# Tuning a nanobody against a phage tail assembly chaperone

The target was the phage XkdN-like tail assembly chaperone protein (TAC) from Paenibacillus aquistagni.

Target sequence: MNRDPRLTLADLVAKKLQKQEKKRKTKDYFVPSLEGNVLIEQPEEAIVLKSMDMMGDGNLTSIVAAYDYLIYNSIAVFRDPELHKEYEIIDPIDIVSALLELNERFQIGEAITKMSGIEDLGNDVKN

Starting nanobody, numbered sequentially along the chain: DVQLVESGGGLVQPGGSLRLSCAASESDLSLYPIAWYRQGPGEQRELVAVIATDSGTLYADSVKGRFTISRDNAKNMVYLLMSNLRPEDTAVYYCNRLMSGPWGQGTQVTVSS

This is the structural model for those sequences.
Amino acid sequence: MNRDPRLTLADLVAKKLQKQEKKRKTKDYFVPSLEGNVLIEQPEEAIVLKSMDMMGDGNLTSIVAAYDYLIYNSIAVFRDPELHKEYEIIDPIDIVSALLELNERFQIGEAITKMSGIEDLGNDVKN
Amino acid sequence: DVQLVESGGGLVQPGGSLRLSCAASESDLSLYPIAWYRQGPGEQRELVAVIATDSGTLYADSVKGRFTISRDNAKNMVYLLMSNLRPEDTAVYYCNRLMSGPWGQGTQVTVSS
């Protein structure tokens, strides 16, 4: 059978529906300081790329800022305006540091990057 | 582009110590935030410790006070000194740049009596 891998317009159009049906991955993540789970939703690629740009030179402040951005955009309940009102949040991103300890911000940030497929092929070999 | 190489793992009794090493042959580790991760049997890989380019450090709660990450720029090395080891520290340990690949082979740490 001649299965030429070259995609046609029709093939790509059909992929649109398939891609629309492929929803964000989600993961329940236990947060010790909150004594409960948050629901992490896989962020859009643009969010991940922006967080990598924010990483900058890799100093601690830039890493934290990048992870805060990633977390804020991956945990929908953190974006709830009522939560911001209760915590008296002016800059929405500050909800992340208001709710999470610094080490939790790093752990959750790395968990989100793993959901986003940044890992190399080396991990696939071990699985 | 070149994965980092982990070493120093082994079998150790509870309460013991090990020092893990993270080496690179073709990149200057001082230019990147470096982290140690671990993955236990059937578990997801988790972040253990970070050393930033400004030498700021951060630790997972489970290892605070027992583990120390450090950097020796003259030797182009990053270390993880593990003290007071517990059976739950048993895992394959990896070092890598934050938000980066590829992953190395890792180094197995087994804490068993």

Every structure and binding outcome described here was computed rather than measured.

## The CDR3 and CDR1 loops

The first design put isoleucine in place of Leu98 in CDR3, and predicted binding was essentially unchanged. Leucine had rested against the target's Ile63 and Tyr67, whereas its isomer only grazed them and nearby Met55 and Glu110. The starting nanobody remained the reference, the best design so far and the basis for the next.

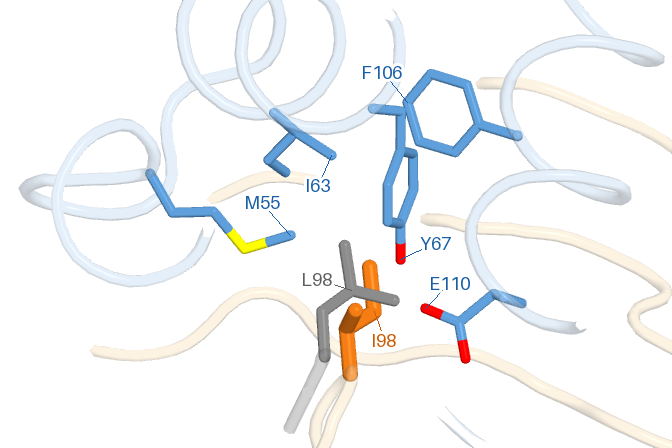
Isoleucine in place of Leu98 near Ile63 and Tyr67, with the old side chain gray, the new one orange and target residues blue. Each close-up shows one of several predicted models, with close polar atoms joined by dashes; the description keeps to bonds found in a majority of the models.

With leucine in place of Pro33 in CDR1, the nanobody was predicted to bind far more weakly. Proline had fitted against the target's Gly58 and Ile63, and the mutant could not be placed reliably. This spot may need a compact, rigid residue.

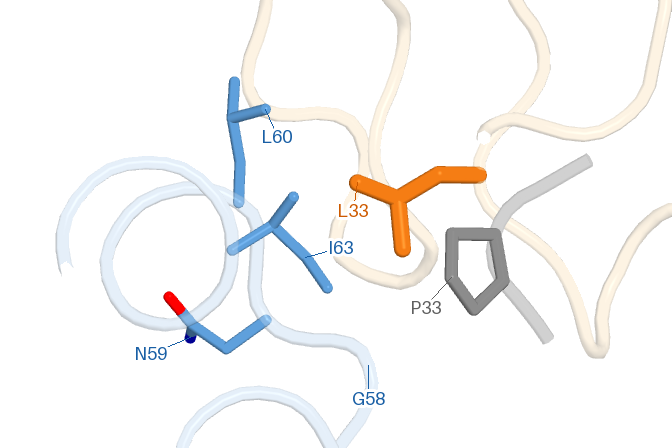
Leucine in place of Pro33, beside the target's Gly58 and Ile63.

Phenylalanine in place of Met99 in CDR3 left predicted binding about the same. The ring kept methionine's contacts with the target's Met52, Met55, Tyr67 and Thr113, losing only Ser51. This largely nonpolar patch apparently accepted either hydrophobic side chain, and the reference kept methionine.

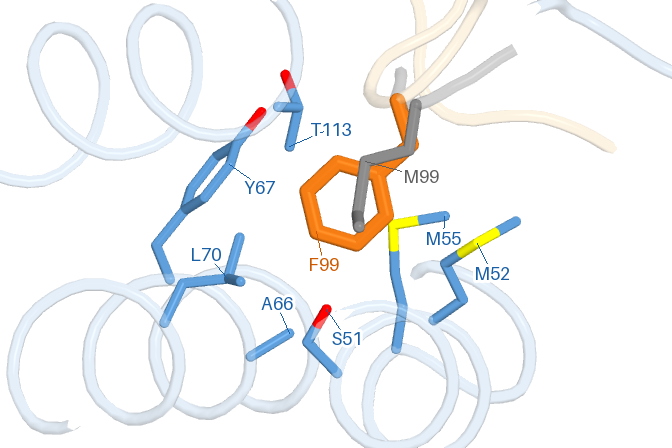
Phenylalanine in place of Met99, among the target's Met52, Met55, Tyr67 and Thr113.

Proline in place of Leu98, together with leucine in place of Met99, brought a large predicted gain. Pro98 still lay against the target's Ile63 and Tyr67, while Leu99 met Met52, Met55 and Tyr67. The target's Glu110 gained hydrogen bonds from the binder's Asn96 and the backbone of Leu99. Proline restricts the backbone and may have set the loop up for those bonds, although neither mutation was tested alone. This design became the reference.

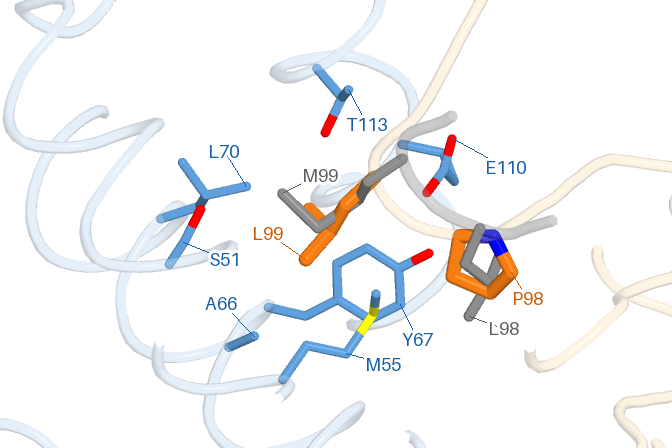
Proline in place of Leu98 and leucine in place of Met99, with the target's Met55, Tyr67 and Glu110.

Leucine in place of Pro98, combined with phenylalanine in place of Ser100, reduced predicted binding. Leucine touched more of the target, and phenylalanine reached the target's Met52 and Met55. However, the nanobody shifted, losing hydrogen bonds from its residue 100 backbone and Asn96 to the target's Lys114 and Glu110, respectively. The extra hydrophobic contact seemingly did not compensate.

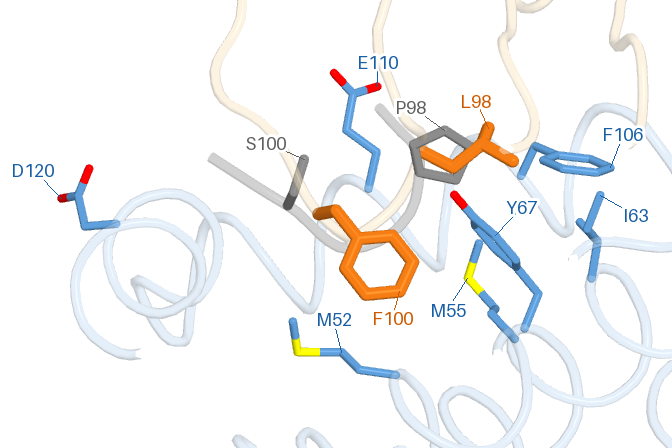
Leucine in place of Pro98 and phenylalanine in place of Ser100, near the target's Met52, Met55 and Tyr67.

Isoleucine in place of Leu31 in CDR1 was disfavored by the calculation. Neither residue made lasting contact with the target, but the binder's Ser100 and Gly101 lost their backbone hydrogen bonds to the target's Lys114, suggesting an indirect effect on CDR3.

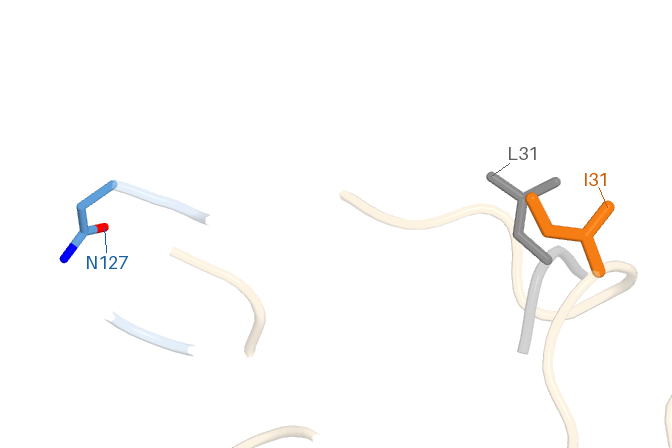
Isoleucine in place of Leu31, with the target's Asn127.

## CDR2 and its neighboring loops

The next design carried serine in place of Leu31 and phenylalanine in place of Val50, and showed a large predicted loss. No dependable model of the complex emerged. Val50 in CDR2 had nestled against the target's Leu60 and Phe106, where an aromatic ring may be too bulky, though the serine could also have contributed.

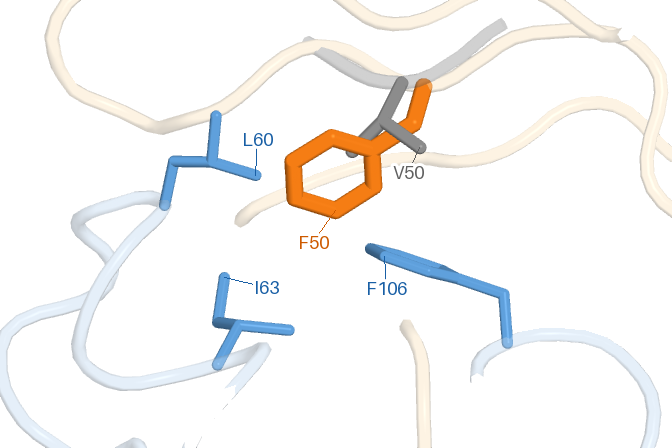
Phenylalanine in place of Val50, beside the target's Leu60, Ile63 and Phe106.

Predicted binding was sharply reduced with valine in place of Leu99 and threonine in place of Gly101. The shorter valine traded the target's Met52 for Thr113 and kept its backbone bond to Glu110. The binder's residues 100 and 101 lost their bonds to the target's Lys114, as did Asn96 to Glu110. Both new side chains branch close to the backbone, so either might have strained CDR3.

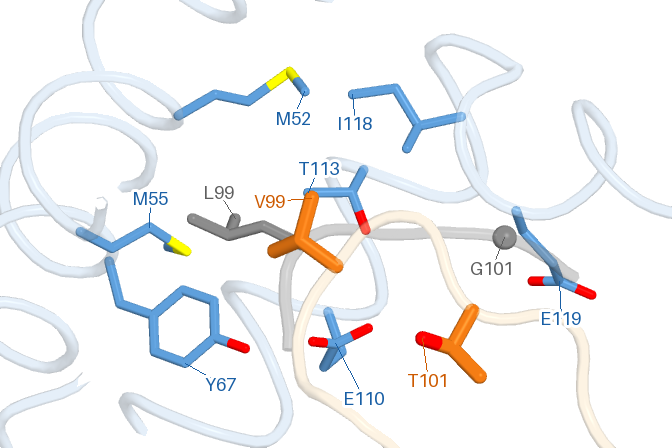
Valine in place of Leu99 and threonine in place of Gly101, near the target's Met55, Tyr67, Glu110 and Thr113.

A design with isoleucine in place of Val50 was predicted to bind much more weakly. The side chain still met the target's Phe106 but exchanged Leu60 for Ile63. Despite new hydrogen bonds elsewhere, the binder's framework residues Tyr37 and Leu47 lost contacts around the target's Asn103 and Gln107. One extra carbon may have been enough to disturb a close fit.

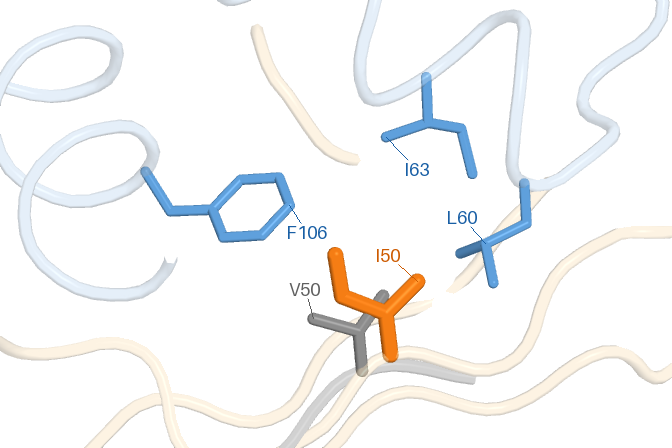
Isoleucine in place of Val50, with the target's Leu60, Ile63 and Phe106.

Tyrosine in place of Glu26 in CDR1, paired with histidine in place of Pro98, was strongly disfavored by the calculation. Position 26 had no stable target contact before or after. Histidine hydrogen-bonded to the target's Tyr67 and touched Phe106 and Glu110, but the nanobody moved, and its Tyr37, Leu47 and Val50 each lost a contact. The new bond may have come at the expense of the wider fit.

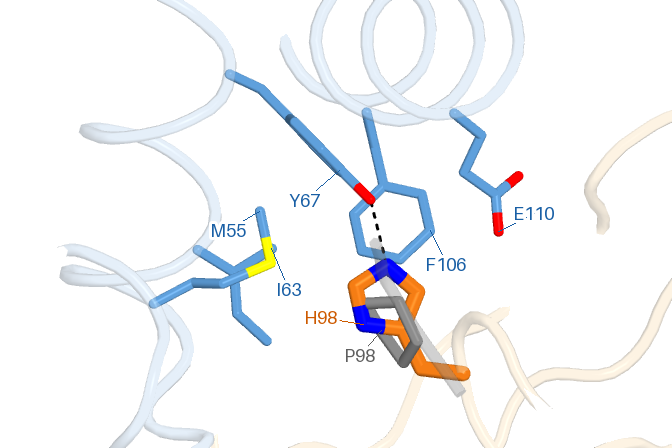
Histidine in place of Pro98, among the target's Tyr67, Phe106 and Glu110.

Serine in place of Thr57 in CDR2 gave a predicted loss. Both residues merely brushed the target's Leu60, yet the binder's Tyr37, Leu47 and Val50 lost packing against the target's Gln107, Asn103 and Leu60, respectively. Threonine's branched side chain may help support the local backbone.

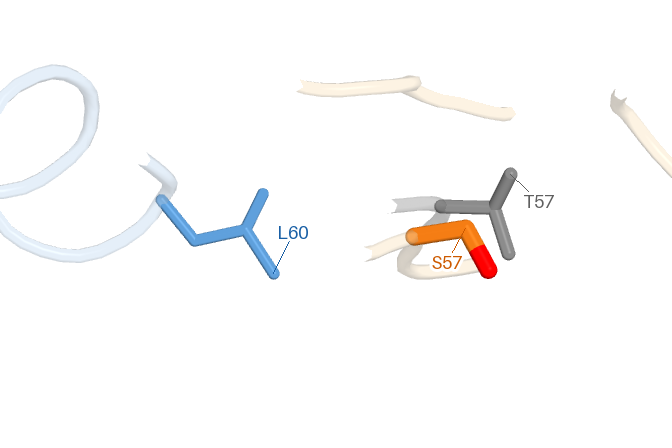
Serine in place of Thr57, near the target's Leu60.

With glutamine in place of Arg97 in CDR3, predicted binding was greatly reduced. Arginine had only skimmed the target's Glu110, and glutamine made no lasting contact. The binder's Asn96 also lost its bond to that glutamate, and some framework packing disappeared. The positive charge may have complemented the acidic target residue or helped organize the loop.

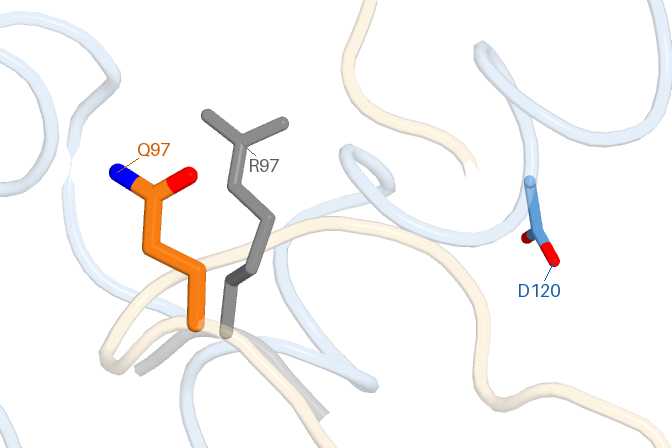
Glutamine in place of Arg97, with the target's Asp120.

Methionine in place of Pro98 and phenylalanine in place of Leu99 together caused a large predicted loss. The nanobody changed position, and residue 98 left the target's Ile63 and Tyr67 for Phe106. Phe99 found hydrophobic partners but lacked the backbone bond to the target's Glu110. Since phenylalanine had been tolerated earlier, losing proline is a plausible cause, though the pair cannot establish that.

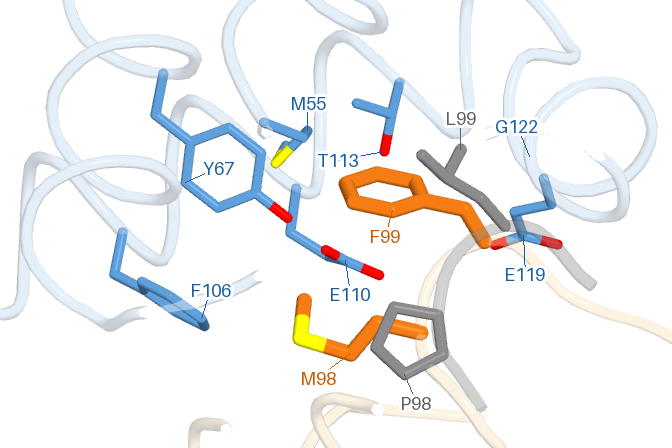
Methionine in place of Pro98 and phenylalanine in place of Leu99 near the target's Tyr67, Phe106 and Glu110, with the old binder overlaid on the new pose.

## Around the target's Leu60 and Ile63

Valine in place of Gly56 in CDR2 improved predicted binding. Glycine had scarcely reached the target's Leu60, whereas valine supplied a hydrophobic side chain that settled against it, probably explaining the gain. The binder's Trp103 also met the target's Glu110. In exchange, Leu99 lost the target's Met52, and the target's Lys114 lost its CDR3 backbone bonds and lay near the binder's like-charged Arg45. This design became the reference.

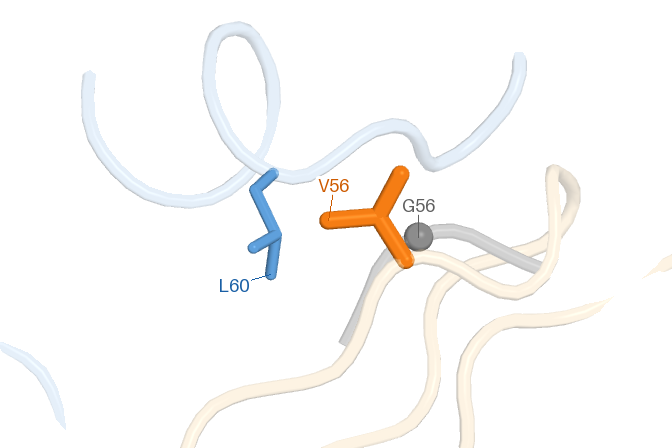
Valine in place of Gly56, beside the target's Leu60.

Next door, phenylalanine in place of Thr57 produced a large predicted loss. The ring made only glancing contact with the target's Leu60, as threonine had. Some contacts formed elsewhere, but the binder's Tyr37 left the target's Gln107, and Gln44 lost its hydrogen bond to the backbone of the target's Phe30. The added bulk may have acted indirectly.

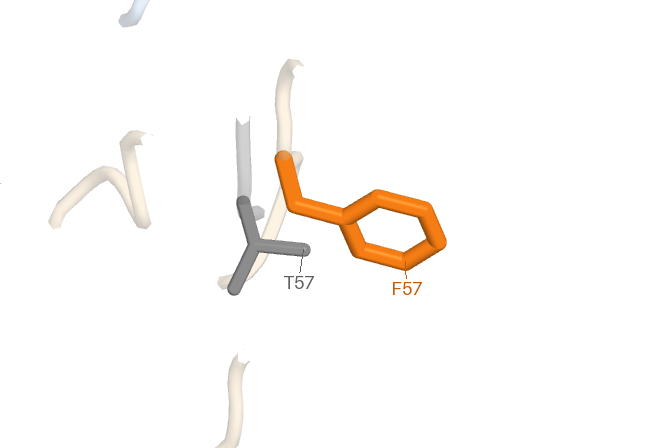
Phenylalanine in place of Thr57, with no target residue close enough to show.

Isoleucine in place of Thr57 made little difference to predicted binding and was not kept. It had no persistent target contact. Like threonine, and unlike serine or phenylalanine, isoleucine branches at its first side-chain carbon, suggesting that shape mattered more here than a hydroxyl group.

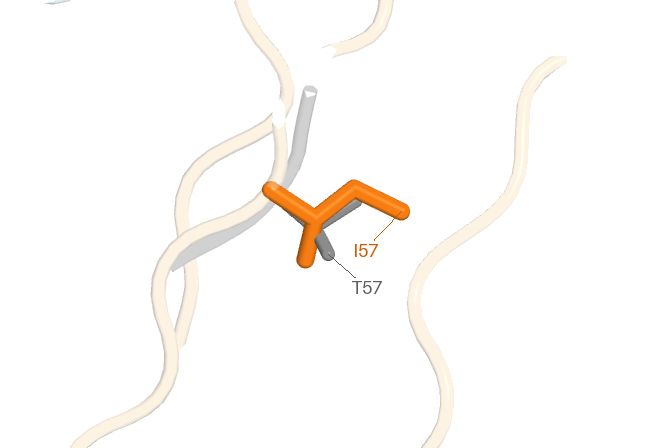
Isoleucine in place of Thr57, with no target residue near enough to draw.

Proline in place of Val50, alongside leucine in place of Asp54, was heavily disfavored by the calculation. The nanobody's position became uncertain. Valine had contacted the target's Leu60 and Phe106, while aspartate had lightly touched Asn59. Proline might have disrupted the strand, or leucine the polar turn, but the effects could not be separated.

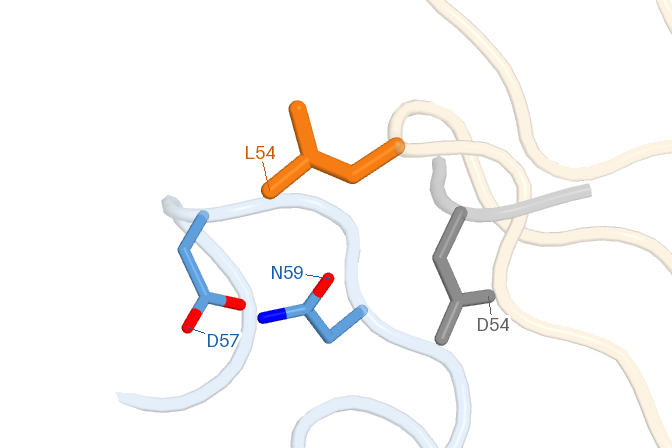
Leucine in place of Asp54, near the target's Asp57 and Asn59.

With serine in place of Pro98, the nanobody was predicted to bind far more weakly, and no reliable binding arrangement was found. In this reference, proline only grazed the target's Met55, Ile63, Tyr67 and Glu110. Its value therefore probably lay in shaping CDR3 with a nonpolar ring, which a small, polar serine could not do.

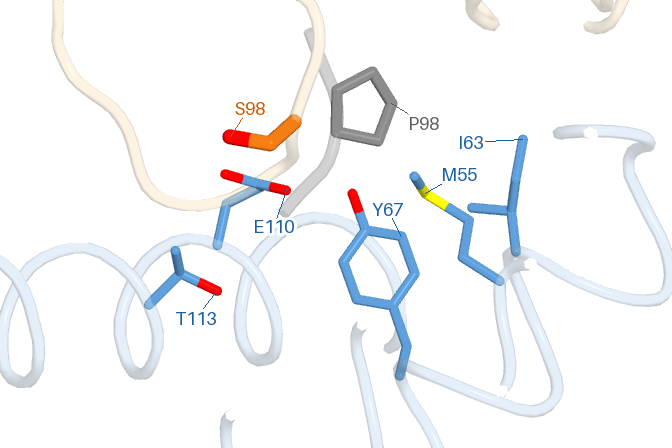
Serine in place of Pro98, overlaid on the earlier pose beside the target's Met55, Ile63, Tyr67 and Glu110.

## The interface as a whole

The best design carried valine in place of Gly56, proline in place of Leu98 and leucine in place of Met99. It was predicted to bind far more tightly than the starting nanobody, with a confidently modelled interface.

Final sequence: DVQLVESGGGLVQPGGSLRLSCAASESDLSLYPIAWYRQGPGEQRELVAVIATDSVTLYADSVKGRFTISRDNAKNMVYLLMSNLRPEDTAVYYCNRPLSGPWGQGTQVTVSS

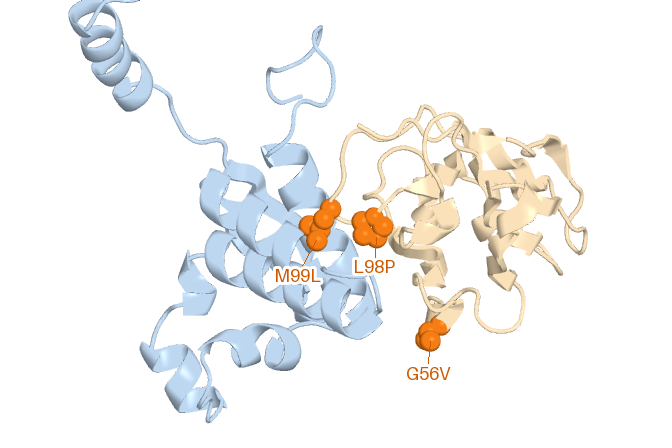
The final complex, with the target pale blue, the binder pale orange and the mutated side chains as orange spheres.

The predictions favored modestly sized hydrophobic side chains matched to the target's nonpolar patches. Pro33 covered the target's Gly58 and Ile63, while Val50, Ala52, Val56 and Leu58 shared the target surface formed by Leu60, Leu102 and Phe106. In CDR3, the favored pair was a rigid Pro98 and a Leu99 lying against the target's Met55 and Tyr67.

Hydrogen bonds framed this packing, from Thr53 to the target's backbone at Asp57 and Gly58, from Gln44 to its Phe30 backbone, and from the Leu99 backbone to its Glu110. The framework's Tyr37, Leu47 and Trp103 lined the target helix bearing Asn103, Gln107 and Glu110.

The calculations also favored keeping Leu31, Arg97 and a branched threonine or isoleucine at binder position 57, despite their scant direct contact. They argued against enlarging Pro33 or Val50, replacing Pro98, and adding CDR3 bulk that moves the nanobody away from its framework contacts.